A phenylalanine on a helix, flanked by acidic residues and lying near a short strand, marks this site on the SiaC family regulatory phosphoprotein domain-containing protein from Desulfosporosinus.

Target: MERLFIKESKSTPLVDFDSDKGLLVLKGQSYPEDPFAFFKPIIEWVKEYLASNPKTVSLEFTLTYINTSSSKCIMMLLDILEESFDKGLTIDLKWFCNEENEYEQECAQEFQEDYTFPFEIVLV

Starting nanobody: EVQLVESGGGLVQTGDSLRLSCAASGSITGINVEAWFRQAPGKQRELVARVKKDGTTHYADFAKVRFTISRDTAKQTVYLQMSSLRPEDTAVYYCAVYNNTEAYWGQGTQVTVSS

The predicted pose of the binder on its target:
């Protein structure tokens, strides 16, 4: 597939989804004015990528702030990954959090609790 | 280290029931999911059912009506009750116990359903 690259802005994260590497990166903050418009192409890309039946997928999230509507969209994305994990996909997610920032850590932990696939919180 | 031993598999006929058992040796205190997966010839391994430490269960669509996962915490044993078996249920069934960072798997038990 073509790489999905979206440049970071003040209110939206960097998106770097590379099917050749099997690496999906989200980095930055997320509070877009229209969260479904921002996340729709991201979720559609992931659905198409997983339909190609990759052997392994790695994800790296570094999300310093996420508003409620972005959190719902990220949950939609992670729900798709959980379904693929249940069907045999090898997945690992590393969620990077500043070790001195309790908000980032608590946020990542709330997502982690909802899913059963490999999901590591990495303190940096 | 945790070791898992599955039992209860075998050759049965369409419509039969089987109960699979998986006993864990060693402590599973840090584990929050106990699950059954299956792998049919030529297919990828797929979830059949899981139960989380809080008792929440999840079933694959093919298993929702016909299969029940349960556990005996005192014996560290998880069960899969399979009813109304069909030839497409023929697979090696694997027990797994895991959390987000570690997983332990059994060697599998064969279930073969003849028509």
């Amino acid at each position: 597939m073509e790489r999905l690259f979206i440049k970071e802005s003040k209110s939206t994260p960097l998106v770097d989804f590379d099917s050749d590497k099997g690496l999906l990166v989200l980095k930055g903050q997320s509070y877009p004015e229209d969260p479904f418009a921002f996340f729709k192409p991201i979720i559609e890309w992931v659905k198409e990528y997983l339909a190609s039946n990759p052997k392994t997928v790695s994800l790296e999230f570094t999300l310093t702030y996420i508003n409620t509507s972005s959190s719902k969209c990220i949950m939609m994305l992670l729900d798709i990954l959980e379904e693929s994990f249940d069907k045999g996909l090898t997945i690992d997610l590393k969620w990077f959090c500043n070790e001195e920032n309790e908000y980032e850590q608590e946020c990542a932990q709330e997502f982690q609790e909802d899913y059963t696939f490999p999901f590591e919180i990495v303190l940096v | 280290e945790v070791q898992l031993v599955e039992s209860g598999g075998g050759l049965v006929q369409t419509g039969d029931s089987l109960r699979l058992s998986c006993a864990a040796s060693g402590s599973i205190t840090g584990i929050n999911v106990e699950a059954w997966f299956r792998q049919a010839p030529g297919k990828q391994r797929e979830l059949v059912a899981r139960v989380k430490k809080d008792g929440t269960t999840h079933y694959a669509d093919f298993a929702k009506v016909r299969f029940t996962i349960s556990r005996d915490t005192a014996k560290q044993t998880v069960y899969l009750q399979m009813s109304s078996l069909r030839p497409e249920d023929t697979a090696v069934y694997y027990c797994a116990v895991y959390n987000n960072t570690e997983a332990y798997w059994g060697q599998g038990t064969q279930v073969t359903v003849s028509s």

Every structure and binding outcome here is computed, with none measured. Numbering is sequential along each chain, and the template is the best design so far.

Initially, binder Arg50 forms salt bridges with target Glu82 and Asp86, binder Tyr98 rests against target Phe85 and Thr116, and binder Asn100 hydrogen-bonds to the target backbone at Tyr115, Phe117 and Phe119.

## Round 1: Ile31Leu

The predicted verdict on Ile31Leu is an improved binder, which becomes the template. Neither side chain at this CDR1 position keeps a lasting contact with the target, so the contacts do not explain the gain.

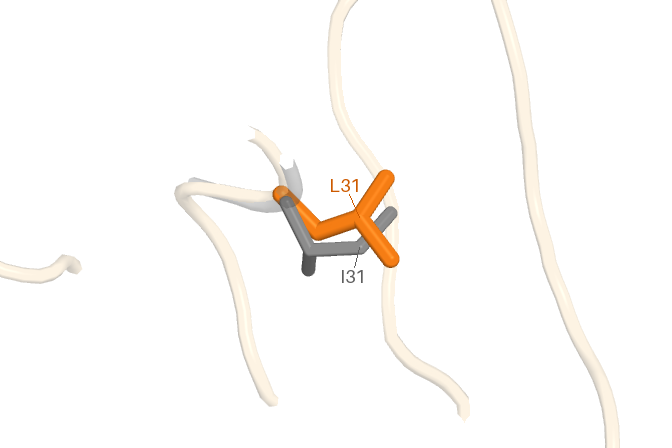
Ile31Leu is shown with the old side chain gray and the new orange; target residues, blue in close-ups, are too distant to appear. The close-ups each come from a single predicted structure, whose polar contacts are dashed; a bond that most other predictions lack is treated as absent in the text.

## Round 2: Asn99Thr

Asn99Thr is predicted to underperform the template by far and is dropped. In CDR3, Asn99 only grazes target Thr116, yet the variant cannot be placed reliably on the target. A β-branched side chain may disturb this version of the loop.

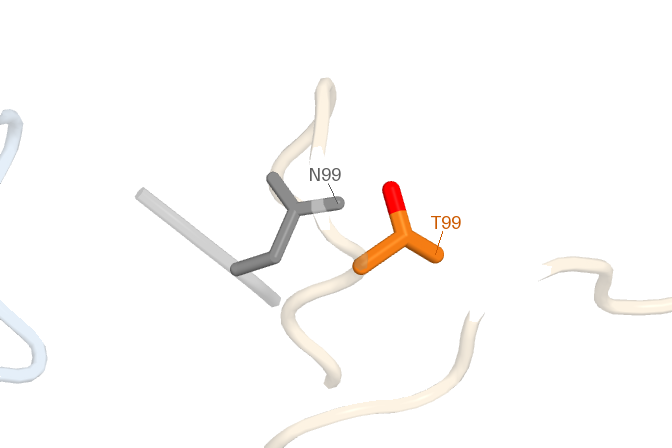
Asn99Thr is laid onto the earlier pose, with no target residue nearby.

## Round 3: Glu34Met and Asn99Thr

Should Glu34Met and Asn99Thr be made, recognition is expected to deteriorate sharply, so the template stands. Glu34, in CDR1, has no persistent target contact. Replacing it fails to rescue binder Thr99, and again no convincing complex emerges.

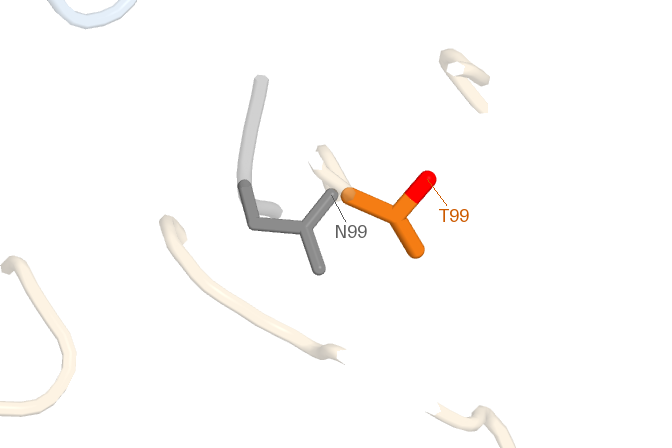
Asn99Thr is shown with no target residue in range.

## Round 4: Arg50Asn and Asn99Gln

In this model, Arg50Asn with Asn99Gln appears to leave binding far worse, and neither is kept. Arg50, in CDR2, pairs with target Glu82 and Asp86 and lies against target Thr116. Short, neutral asparagine cannot replace those salt bridges, although the variant's placement is uncertain and either edit could be responsible.

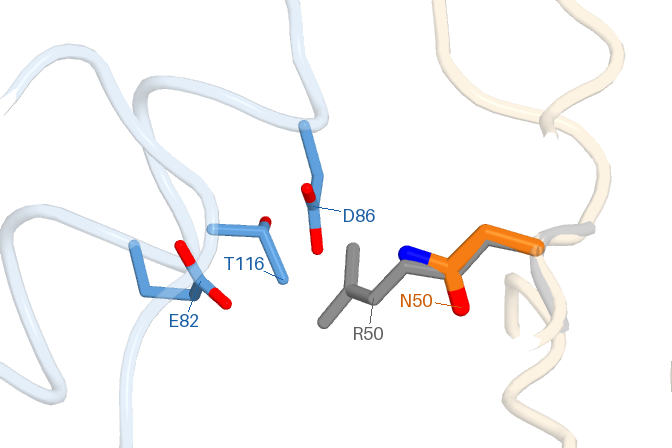
Arg50Asn is laid onto the earlier pose beside target Glu82, Asp86 and Thr116.

## Round 5: Ala103Val

With the template as the baseline, Ala103Val greatly lowers predicted affinity and is set aside. Neither residue at this CDR3 position steadily touches the target, but binder Tyr98 loses its packing against target Phe85. The larger valine may crowd the tyrosine.

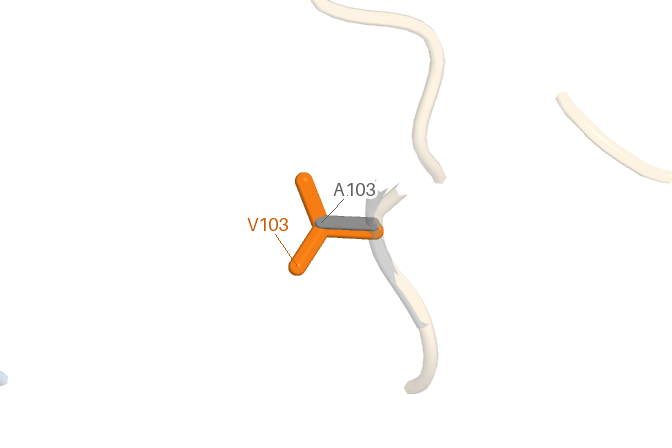
Ala103Val is shown with no target residue close enough to draw.

## Round 6: His58Tyr, Asn100Pro and Glu102Gly

His58Tyr, Asn100Pro and Glu102Gly give what is predicted to be a much poorer binder, and are discarded. In CDR2, His58 brushes target Asp86; in CDR3, Glu102 has no stable contact, while Asn100 bonds to the target backbone. Proline removes hydrogen-bond donors and glycine may loosen the loop, but no dependable complex forms and no edit is isolated.

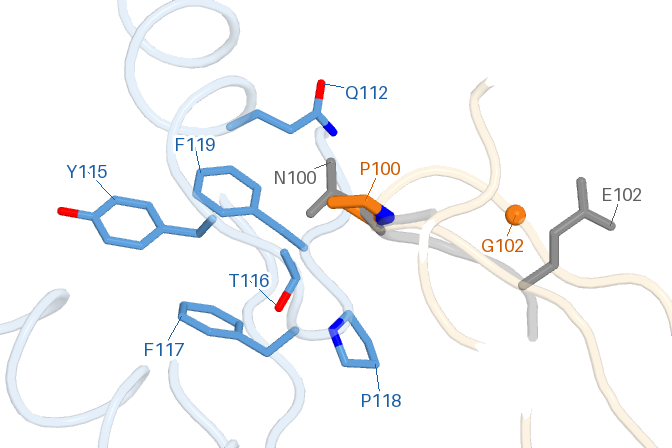
Asn100Pro and Glu102Gly appear with target Gln112, Tyr115, Thr116, Phe117, Pro118 and Phe119.

## Round 7: Glu34Met

The computed verdict on Glu34Met alone is a severely impaired binder, so glutamate stays. Neither side chain steadily engages the target, yet binder Tyr98 again loses target Phe85. Binder position 34 may support CDR3 indirectly.

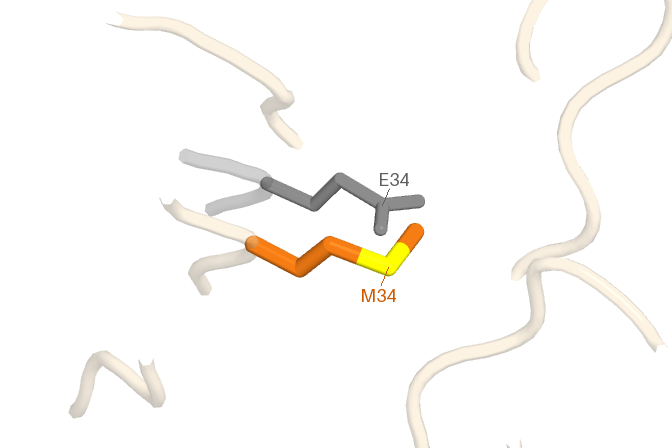
Glu34Met is shown without any nearby target residue.

## Round 8: Tyr98Ile, Asn99Thr and Ala103Val

Together, Tyr98Ile, Asn99Thr and Ala103Val are predicted to outperform the template, and all are carried forward. Where Tyr98 met target Phe85 and Thr116, Ile98 meets target Phe85, Phe117 and Pro118. Val103 joins it on target Phe85 and Pro118, and Thr99 grazes that proline. Binder Asn100 trades its contacts with target Gln112, Tyr115 and Phe117 for a backbone bond to target Glu120, against which binder Thr101 now packs.

Two edits that hurt alone thus belong to a favorable set. Plausibly, removing the bulky tyrosine lets the loop settle with aliphatic side chains on this nonpolar patch.

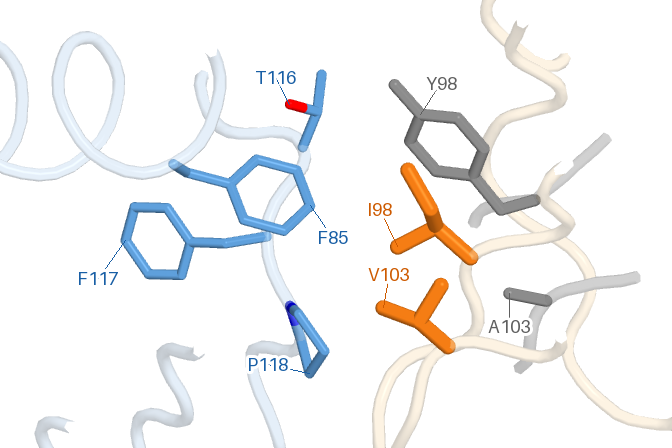
Tyr98Ile and Ala103Val appear with target Phe85, Thr116, Phe117 and Pro118.

## Round 9: Asn32Val and Val33Ala

With Asn32Val and Val33Ala, recognition is expected to improve, and both enter the template. Within CDR1, Val32 takes over packing against target Thr116 from Val33, whereas Asn32 only skimmed target Tyr115. Valine may suit the threonine's methyl group. Binder Asn100 gains a hydrogen bond to the backbone of target Phe119, while binder Ile98 releases target Phe117 and Pro118.

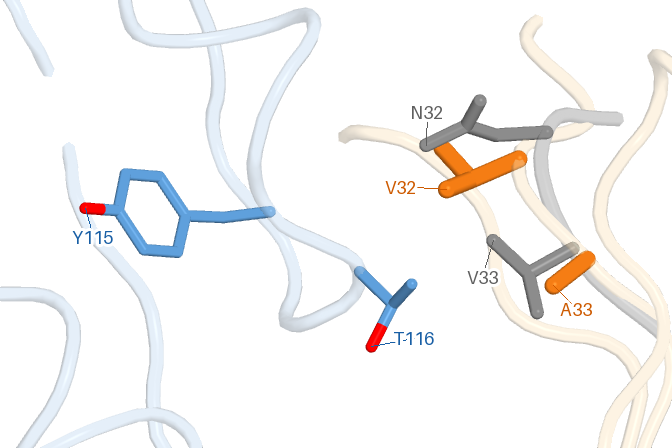
Asn32Val and Val33Ala appear with target Tyr115 and Thr116.

## Round 10: Arg50Leu

In this model, Arg50Leu leaves the nanobody far worse at binding and is rejected. No reliable complex is found. Leucine offers nonpolar bulk but no charge for target Glu82 and Asp86, suggesting that arginine's salt bridges anchor the interface.

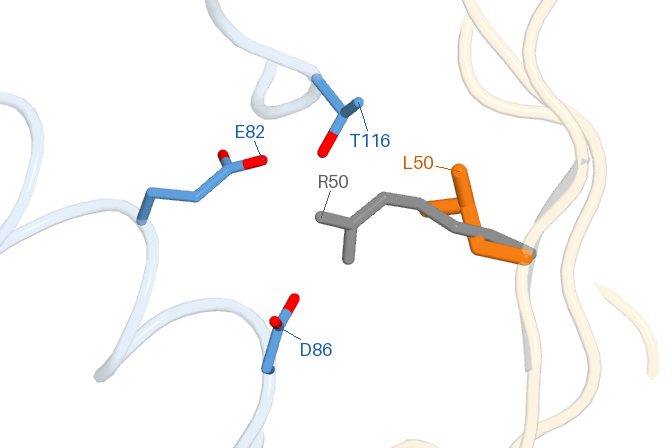
Arg50Leu is laid onto the earlier pose beside target Glu82, Asp86 and Thr116.

## Round 11: Asn100Pro, Thr101Ser and Glu102Arg

Asn100Pro, Thr101Ser and Glu102Arg keep predicted affinity near baseline, leaving the template unchanged. Pro100 retains a backbone bond to target Phe119 and packs against target Glu120 instead of bonding to it. Ser101 and Arg102 touch the target only lightly, and binder framework Phe37 gains contact with target Phe85. Proline is therefore tolerated here, perhaps because its carbonyl still accepts a hydrogen bond.

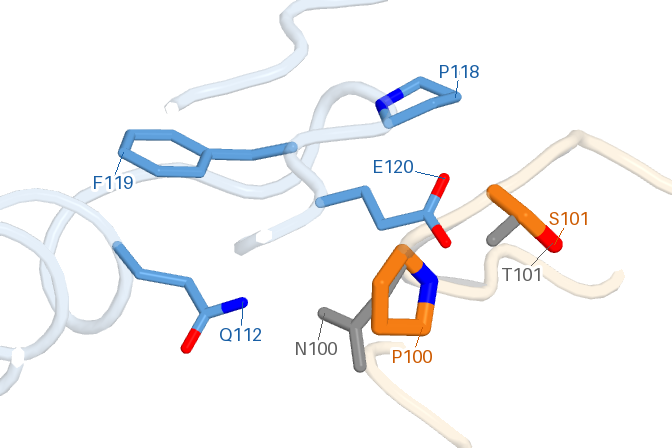
Asn100Pro and Thr101Ser appear with target Gln112, Pro118, Phe119 and Glu120.

## Round 12: Ile98Tyr and Asn100Phe

Ile98Tyr and Asn100Phe yield a much poorer predicted binder and are dropped. Tyr98 touches target Phe85 and Thr116. Phe100 reaches target Gln112 and keeps the backbone pairing with target Phe119, but loses asparagine's other hydrogen bonds. Binder Phe37 also leaves target Asp86. The added rings may shift the loop unfavorably.

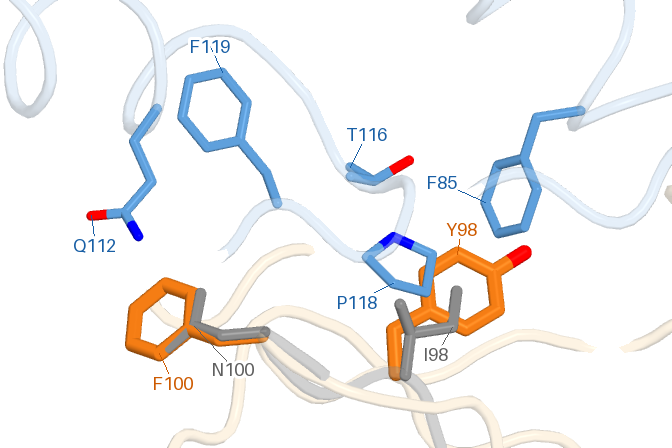
Asn100Phe and Ile98Tyr appear with target Phe85, Gln112, Thr116, Pro118 and Phe119.

## Round 13: Val32Phe, Thr99Ser and Val103Ile

The modelled verdict on Val32Phe, Thr99Ser and Val103Ile is a greatly impaired binder, and none is retained. Phe32 spreads beyond target Thr116 to Gln112 and Phe119, while Ser99 and Ile103 keep their predecessors' contacts. Binder Asn100 loses a hydrogen bond to target Phe119, so the extra bulk may disturb the backbone fit.

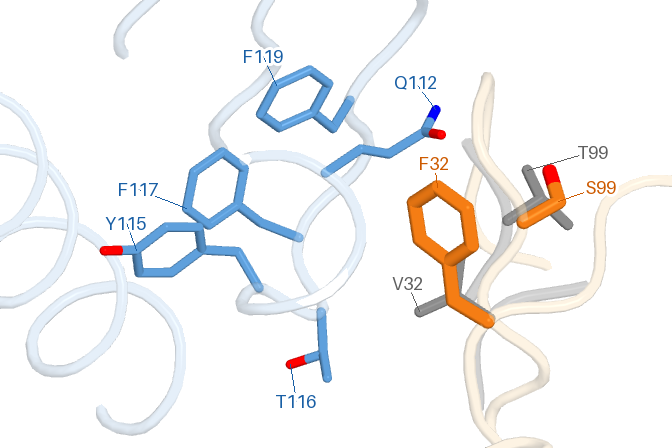
Val32Phe and Thr99Ser appear with target Gln112, Tyr115, Thr116, Phe117 and Phe119.

## Round 14: Thr99Glu and Glu102Arg

Thr99Glu with Glu102Arg is predicted to roughly match the template, which stays. Both positions merely brush target Pro118 before and after, which may explain why the changed charges are tolerated. Binder Asn100 loses its backbone bond to target Glu120 without evident net cost.

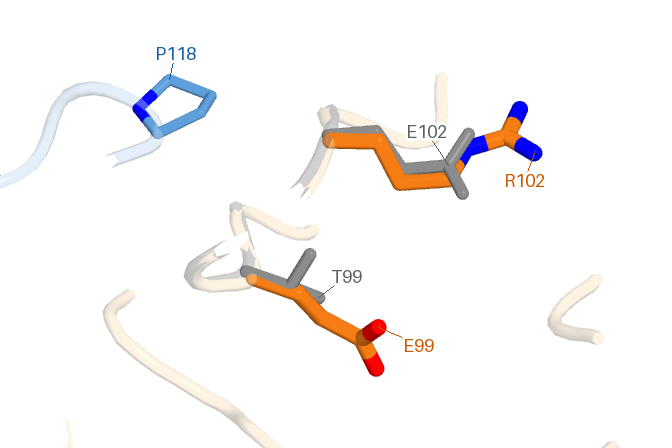
Thr99Glu and Glu102Arg appear with target Pro118.

## Round 15: Ile98His and Thr99Ile

Should Ile98His and Thr99Ile be made, predicted recognition deteriorates steeply, so neither is adopted. The variant has no trustworthy placement. Polar histidine may suit target Phe85 less well than isoleucine does, though the neighboring edit could contribute.

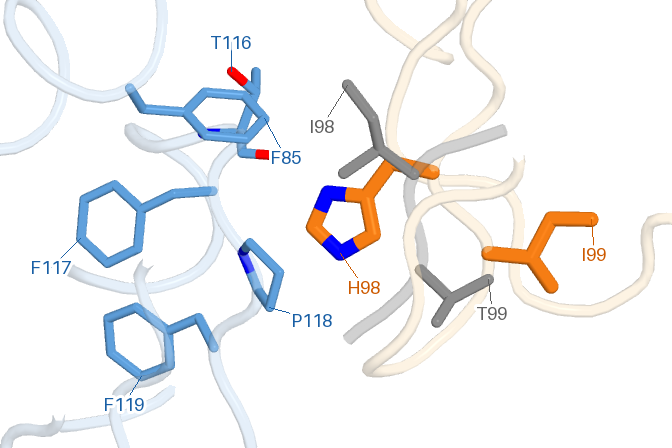
Ile98His and Thr99Ile appear with target Phe85, Thr116, Phe117, Pro118 and Phe119.

## Round 16: Lys52Glu and Ile98Ser

In this model, Lys52Glu and Ile98Ser appear to worsen binding, and the template holds. In CDR2, Glu52 still touches target Thr116 but cannot donate lysine's hydrogen bond to the backbone of target Glu113. Ser98 exchanges packing against target Phe85 for a bond to the backbone of target Thr116, and binder Asn100 loses a bond to target Phe119. Any of these losses may matter.

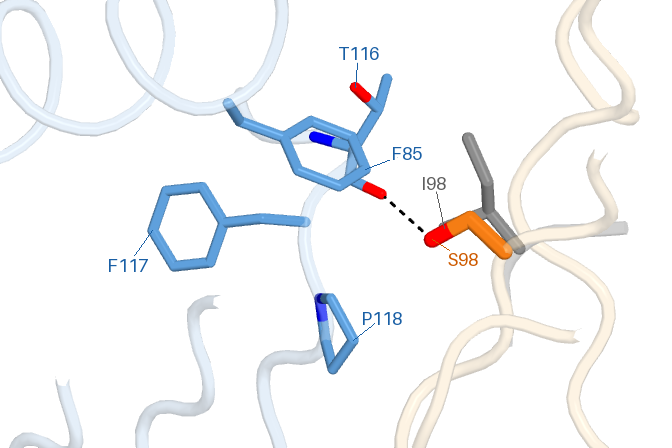
Ile98Ser appears with target Phe85, Thr116, Phe117 and Pro118.

## What the predictions favor

The best design carries Ile31Leu, Asn32Val, Val33Ala, Tyr98Ile, Asn99Thr and Ala103Val. It is predicted to bind far better than the start, with a confidently modelled interface.

Final nanobody: EVQLVESGGGLVQTGDSLRLSCAASGSITGLVAEAWFRQAPGKQRELVARVKKDGTTHYADFAKVRFTISRDTAKQTVYLQMSSLRPEDTAVYYCAVITNTEVYWGQGTQVTVSS

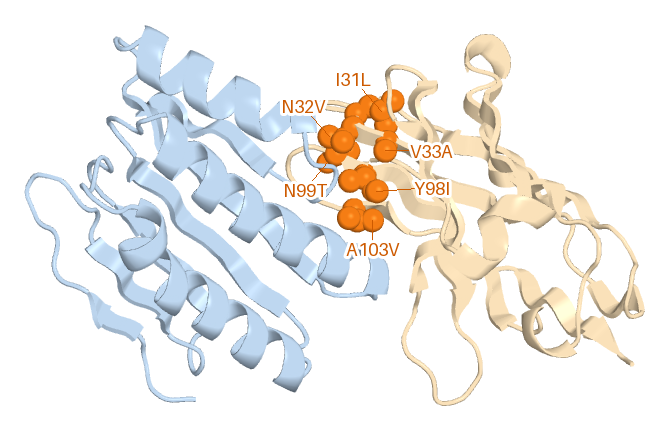
The final complex shows the target in pale blue and the binder in pale orange, with changed side chains as orange spheres.

The predictions favor a long, positive side chain, binder Arg50, facing target Glu82 and Asp86, with binder Phe37 and Leu47 also against that aspartate. They favor branched aliphatic residues for packing: binder Ile98 and Val103 together over target Phe85, and binder Val32, alongside Ala33, at target Thr116. Hydrogen bonds to the target backbone complete the interface, from binder Lys52 to Glu113 and from binder Asn100 to Phe119 and Glu120. Binder positions 99 to 102 allow some variety, depending on their neighbors.

On the binder, the predictions disfavor removing the charge at position 50, methionine at 34, and Thr99 or Val103 while Tyr98 remains. Sets that put polar residues at 98 or aromatic rings at 32 or 100 also fare poorly, even when they add contacts.